A tryptophan in a surface loop is the most distinctive residue at this site on the target, a glyoxalase-like domain-containing protein from Actinomycetes. The binder is an 86-residue miniprotein.

Target sequence: MTSTRLAMTTIDCADVGAESAFWAALLELEVVATDHESYAMLRGSEGPALGFGRVEGYEPPPWPNEGGTKQFHLDVAVADVAAAEARAVELGATLADPQPGETWRVLLDPAGHPFCLTDASSWG

Starting binder: GGELYKFEDEKDRKKFKKLVDEFYEAFEEALERAKKKGYSFSKEDVKELEKIFLQMKELVKKASPDSKGARRAVAAANFLMRIPDV

Predicted starting complex, target first:
Amino acid sequence: MTSTRLAMTTIDCADVGAESAFWAALLELEVVATDHESYAMLRGSEGPALGFGRVEGYEPPPWPNEGGTKQFHLDVAVADVAAAEARAVELGATLADPQPGETWRVLLDPAGHPFCLTDASSWG
Amino acid sequence: GGELYKFEDEKDRKKFKKLVDEFYEAFEEALERAKKKGYSFSKEDVKELEKIFLQMKELVKKASPDSKGARRAVAAANFLMRIPDV
């Protein structure tokens, strides 16, 4: 009745090890379950868990978002967008091209998924 | 609307409300153009939206701590200026 919540989001990828390691480092999440090949599950103190499942021949969504009807999108709130961009790139992300604006950044994670780094204060 | 935005200084509240109105006006114009041009905001439109948005972000720092309306307006603007590309 009052306990419905988003418990987990799961991300497809070709390389669960690389993908889960990136997100664990970026979001400072703990690995709570993995066989290091087919799946991984991360948790933090708040929010839904983040899961990863291996898909043979995985193809990432495109950037820019042409059509846009089938995407899910992760917005990451950070204290300093420029510093977080530099850290995300060091961890294995790449900067997406094109960049639509100046106050946020679109990056690709190791699996090729676009995601946004946004200033935490932009969320109110 | 009563106290949708709560500020200690009434001048700040009025300025914030004006910024929200300006944002939505600019957003509607950007959306109208985007519908005609393949569903993306131009760089120029994003830049204008960002300019108004940054003023909202700065001013919301002066809102009362319990002003959910002002903070929600900032969060909504953050989403709306990015919506065609994300």
């Amino acid at each position: 009745m009052t306990s419905t919540r988003l418990a987990m989001t799961t991300i497809d990828c070709a390389d669960v090890g690389a993908e889960s390691a990136f997100w664990a480092a970026l979001l400072e999440l703990e690995v709570v379950a993995t066989d290091h090949e087919s799946y991984a599950m991360l948790r933090g103190s708040e929010g839904p868990a983040l899961g990863f499942g291996r898909v043979e021949g995985y193809e990432p969504p495109p950037w820019p978002n042409e059509g846009g009807t089938k995407q899910f999108h992760l917005d990451v709130a950070v204290a300093d967008v420029a510093a977080a961009e530099a850290r995300a790139v060091e961890l294995g992300a790449t900067l997406a091209d094109p960049q639509p604006g100046e106050t946020w950044r679109v990056l690709l994670d190791p699996a090729g998924h676009p995601f946004c780094l946004t200033d935490a204060s932009s969320w109110g | 609307g009563g106290e949708l935005y709560k500020f200690e200084d009434e001048k700040d509240r009025k300025k914030f409300k004006k910024l929200v109105d300006e944002f939505y006006e600019a957003f509607e114009e950007a959306l109208e153009r985007a519908k005609k041009k393949g569903y993306s905001f131009s760089k120029e439109d994003v830049k204008e939206l960002e300019k108004i948005f940054l003023q909202m972000k700065e001013l919301v720092k002066k809102a009362s701590p319990d002003s959910k309306g002002a903070r929600r307006a900032v969060a909504a603007a953050n989403f709306l200026m990015r919506i065609p590309d994300v």

All structures and effects here come from computation, and none was measured experimentally. Each variant changes the binder and is compared with the reference, the best design so far.

## Variant 1

What do p.Glu50Asp, p.Leu54Val and p.Arg71Asn do together? In helix 2, Glu50 hydrogen-bonds to the backbone of target Glu102 and Thr103, and Leu54 rests on that threonine. Arg71, in helix 3, touches target Gly124.

Prediction: The variant ranks far worse and cannot be docked with confidence. The shorter side chains may fall short of their partners, but their effects cannot be separated.

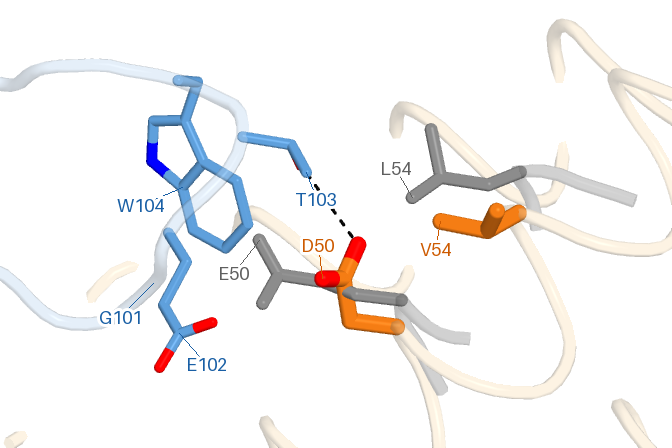
Binder changes p.Glu50Asp and p.Leu54Val beside target residues Gly101 to Trp104, with old side chains gray, new ones orange and target residues blue. Each close-up shows one of several predicted models, with close polar atoms joined by dashes; a bond that most other predictions lack is treated as absent in the text.

## Variant 2

Does p.Gly2Glu matter, at a loop position with no stable target contact?

Prediction: The ranking is about the same. The glutamate also finds no partner, probably because it lies away from the interface.

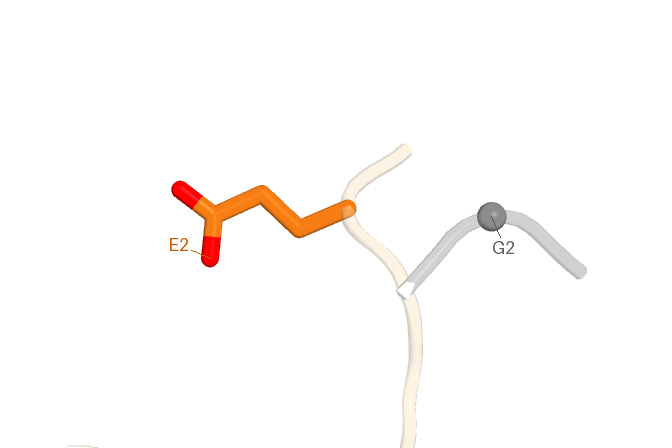
The p.Gly2Glu site, with the old binder overlaid on the new pose and no target residue near enough to draw.

## Variant 3

How do p.Lys43Leu, p.Phe53Met and p.Val86Ile fare? Lys43 hydrogen-bonds to the backbone of target Gln99, Phe53 lies against target Ser122, and the terminal Val86 meets target His73.

Prediction: This combination is much less likely to bind, by the model. Leu43 and Met53 only graze the target, and Ile86 has no lasting contact. Leucine's side chain cannot hydrogen-bond, which may contribute. A new salt bridge from binder Lys47 to target Glu102 apparently fails to compensate.

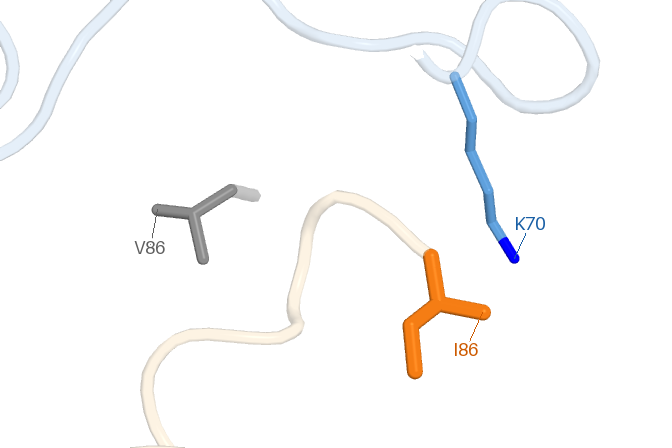
Change p.Val86Ile near target Lys70, with the old binder overlaid on the new pose.

## Variant 4

What follows from p.Ser40Lys, p.Asn78Arg and p.Arg82His? Ser40, in a loop, has no regular partner. In helix 3, Asn78 touches target Ser122, while Arg82 forms a salt bridge with target Asp75 and leans on target Trp104.

Prediction: The changes are predicted to impair binding severely, leaving no reliable complex. Histidine is shorter than arginine and usually neutral, so losing the salt bridge is one plausible cause.

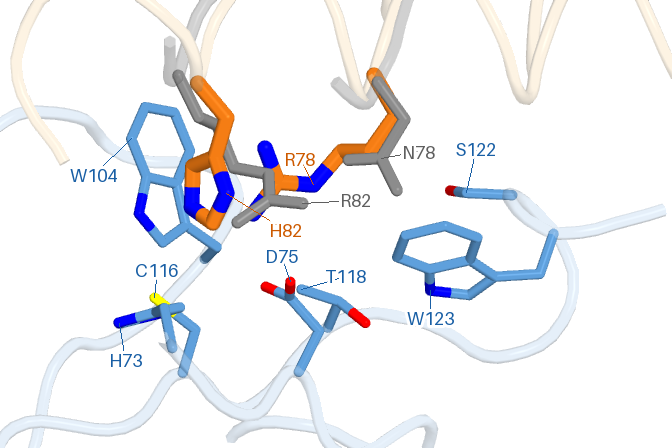
Changes p.Arg82His and p.Asn78Arg near target Asp75, Trp104 and Ser122.

## Variant 5

What is the effect of p.Arg71Lys, where the arginine rests against target Gly124?

Prediction: The rank hardly moves. Lysine makes the same contact, presumably because it too is long, flexible and positive.

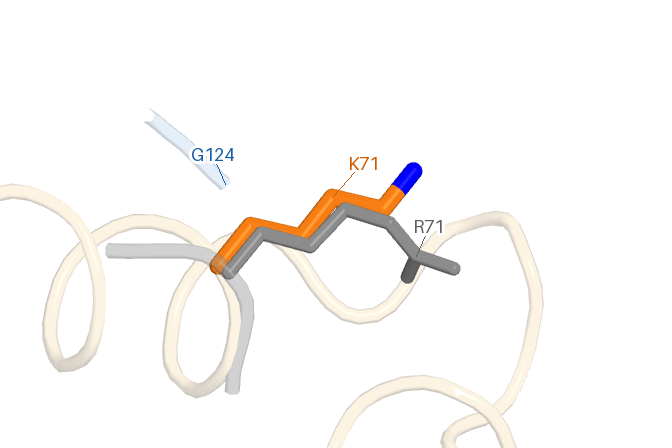
Change p.Arg71Lys beside target Gly124.

## Variant 6

What does p.Glu50Ser do alone? Besides hydrogen-bonding to target Glu102 and Thr103, Glu50 fits against target Gly101, Thr103 and Trp104.

Prediction: Binding is far less likely, by the model, and no convincing pose emerges. Glutamate probably reaches into this loop to accept hydrogen bonds from its backbone. Serine lacks that reach, and the shorter aspartate in variant 1 may have the same difficulty.

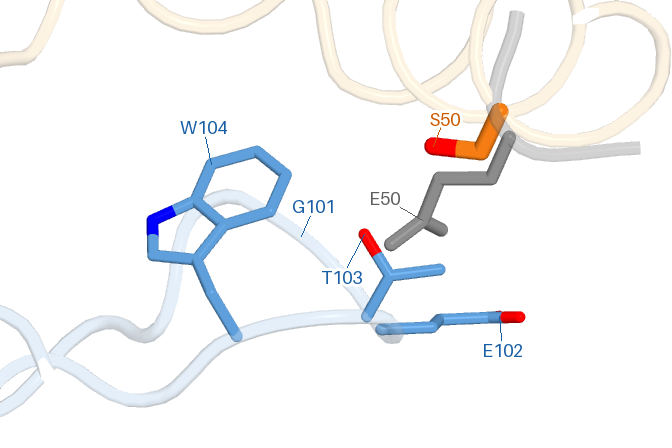
Change p.Glu50Ser beside target Gly101, Glu102, Thr103 and Trp104.

## Variant 7

How does p.Val74Tyr affect helix 3, where the valine nestles against target Ser122 and Gly124?

Prediction: It ranks much worse, without a dependable placement on the target. The large ring probably crowds a space that suits a compact side chain.

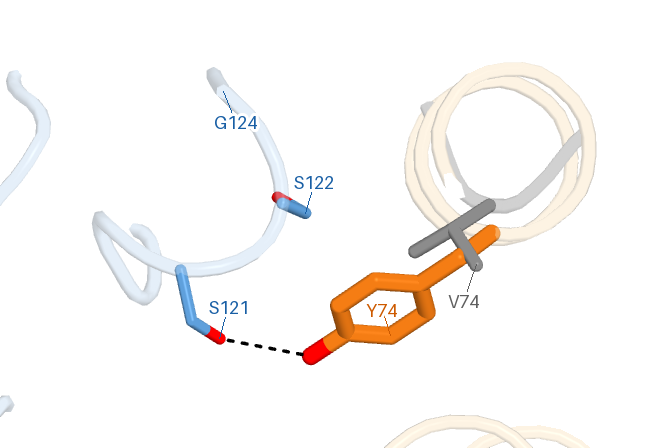
Change p.Val74Tyr beside target Ser121, Ser122 and Gly124.

## Variant 8

What comes of p.Leu4Tyr, p.Phe53His and p.Ser64Asp? Of the old residues, only Phe53 steadily touches the target, at Ser122.

Prediction: Together they are predicted to improve binding, and this variant becomes the reference. His53 keeps the contact, loop residues Tyr4 and Asp64 make none, and binder Lys57 loses its salt bridge to target Asp119. A more polar ring might suit the neighboring serine, but the contacts do not explain the gain, and no single change can claim it.

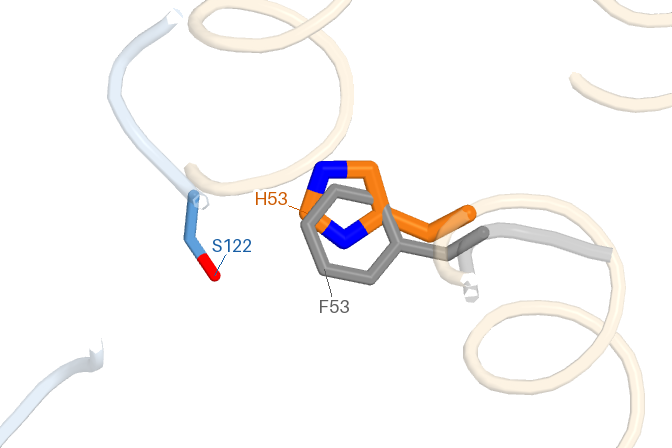
Change p.Phe53His beside target Ser122.

## Variant 9

Does p.Ser40Arg make a difference, given that the serine has no consistent target partner?

Prediction: The ranking is essentially unchanged. Arg40 merely brushes target Pro64 and Glu66, probably too lightly to matter.

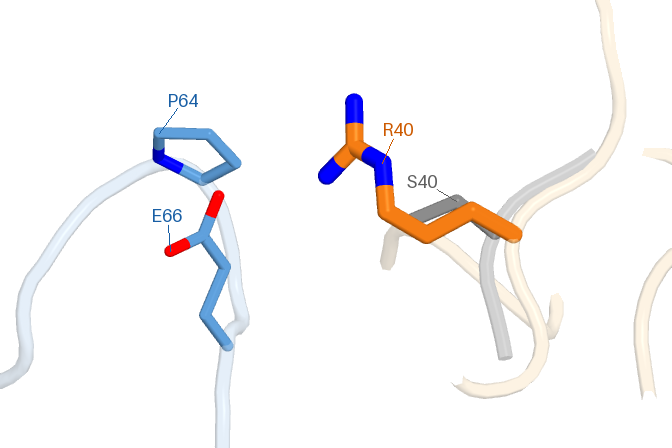
Change p.Ser40Arg near target Pro64 and Glu66.

## Variant 10

How does p.Arg71Lys behave in the current reference, where Arg71 still meets target Gly124?

Prediction: Again the two rank about level. Lysine preserves the contact, suggesting that arginine's guanidinium group is dispensable here.

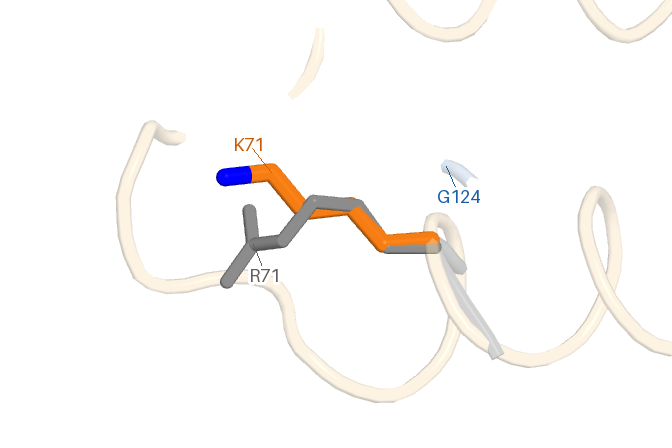
Change p.Arg71Lys next to target Gly124.

## Variant 11

What happens with p.Lys57Ala, p.Arg71Phe and p.Asn78Lys? Lys57, in helix 2, lies along target Ser121 and Ser122 and hydrogen-bonds to both. Arg71 touches target Gly124, and Asn78 touches target Ser122.

Prediction: The model finds binding much less likely and offers no trustworthy pose. Alanine cannot replace the lysine's hydrogen bonds, though either of the other changes could also be responsible.

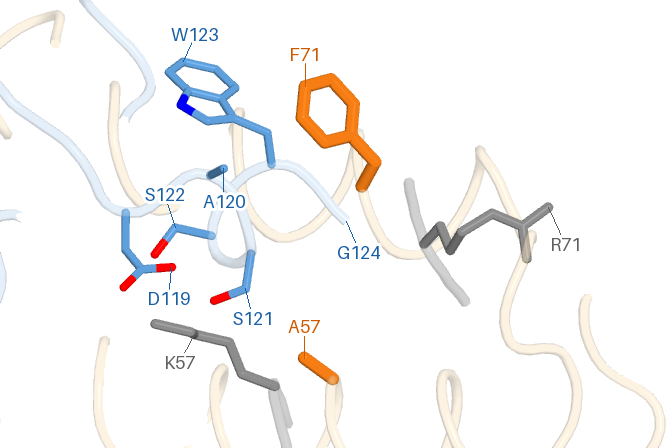
Changes p.Lys57Ala and p.Arg71Phe near target residues Asp119 to Gly124, with the variant overlaid on the earlier design's pose.

## Variant 12

What about p.Met81Lys, in helix 3, where the methionine presses against target Trp104?

Prediction: This change is predicted to impair binding greatly, and the docking becomes uncertain. Lysine is similar in length, so the likely problem is burying a charge where a nonpolar side chain covers the tryptophan ring.

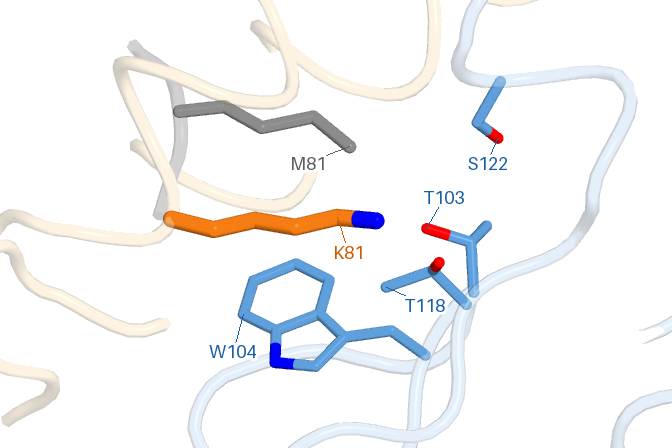
Change p.Met81Lys near target Thr103, Trp104, Thr118 and Ser122, with the variant overlaid on the earlier design's pose.

## Variant 13

How do p.Leu54Ile, p.Lys57Gln and p.Asn78Glu perform? Leu54 contacts target Thr103, Lys57 hydrogen-bonds to target Ser121 and Ser122, and Asn78 also adjoins that second serine.

Prediction: The variant falls far below the reference, with no credible complex. Altered shape at position 54 or altered charge at 57 and 78 could each disturb the fit, and none is tested alone.

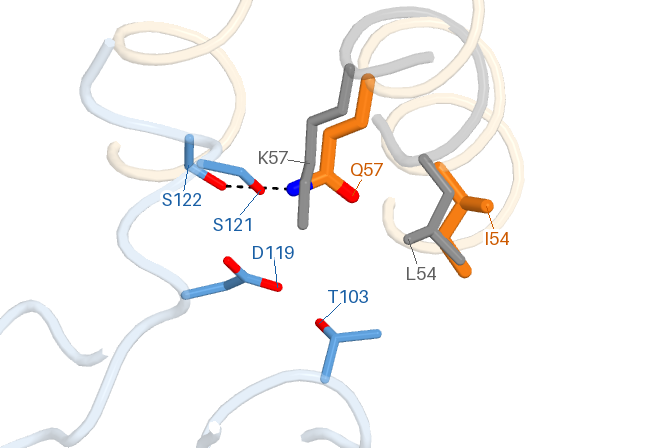
Changes p.Lys57Gln and p.Leu54Ile near target Thr103, Asp119, Ser121 and Ser122.

## Variant 14

What does p.Ile83Glu do, at a helix 3 position without a stable target contact?

Prediction: The variant is more likely to bind, by the model, and becomes the reference. Glu83 forms a salt bridge with target Lys70, the probable source of the gain. The binder's tail also adjusts: Val86 gains contact with target Trp63 and Cys116 but loses its backbone hydrogen bond to target Lys70, and Asp85 leaves target Trp63.

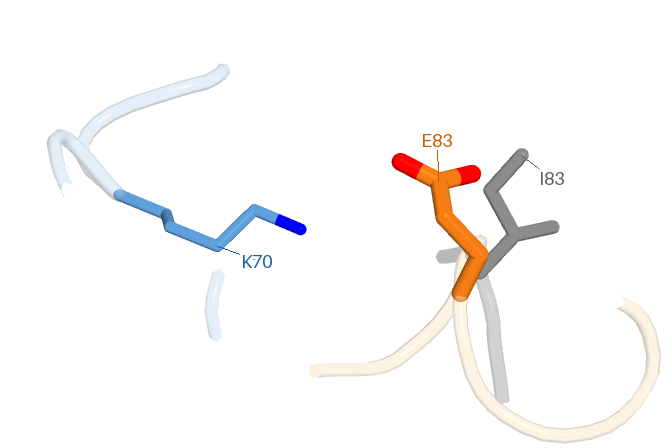
Change p.Ile83Glu beside target Lys70.

## Variant 15

What results from p.Glu3Gly, p.Ser40Arg and p.Arg71Lys? Loop residues Glu3 and Ser40 have no steady partners, while Arg71 rests on target Gly124.

Prediction: There is little difference in rank. Gly3 stays clear of the target, Lys71 keeps the contact, and Arg40 forms a salt bridge with target Glu66. That peripheral pair may be too exposed to water to add much.

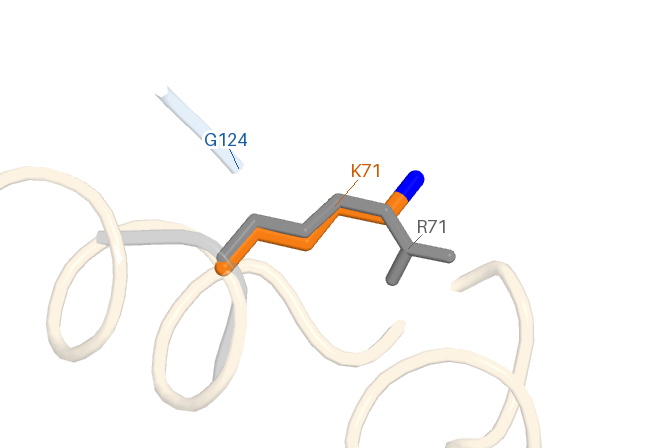
Change p.Arg71Lys alongside target Gly124.

## Variant 16

And what does p.Arg71Lys do alone in this reference, where the arginine again touches target Gly124?

Prediction: It ranks about equally, so the reference stays. Lysine holds the same contact and again seems interchangeable with arginine. Binder Val86 regains its backbone hydrogen bond to target Lys70, without evident benefit.

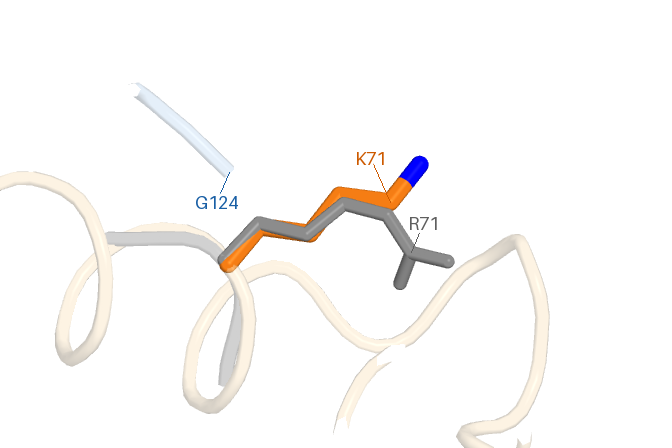
Change p.Arg71Lys against target Gly124.

## What the predictions favor

The best design is variant 14, carrying p.Leu4Tyr, p.Phe53His, p.Ser64Asp and p.Ile83Glu. It ranks far better than the start, and its interface is confidently predicted.

Final binder: GGEYYKFEDEKDRKKFKKLVDEFYEAFEEALERAKKKGYSFSKEDVKELEKIHLQMKELVKKADPDSKGARRAVAAANFLMREPDV

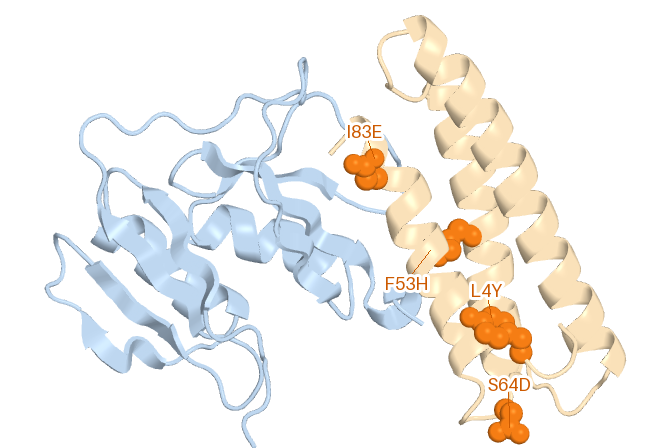
The whole final complex, with the target pale blue, the binder pale orange and side chains that differ from the start as orange spheres.

Single changes give the firmest guidance. The predictions favor a binder with glutamate at position 50 to hydrogen-bond to the target's Glu102–Thr103 backbone, nonpolar methionine at 81 against target Trp104, compact valine at 74 beside target Ser122, and glutamate at 83 facing target Lys70.

Evidence from combined changes is less certain. It supports keeping the binder's Lys43, Lys57 and Arg82 for hydrogen bonds and charge pairing, and its Leu54, Asn78 and Val86 for close fit. Histidine is accommodated at 53. Position 71 accepts arginine or lysine, and the changes tried at 2, 3 and 40 bring no evident gain.

The predictions warn against shortening the binder's Glu50, putting a bulky ring at position 74, or replacing its Met81 with a charged residue next to the target's tryptophan.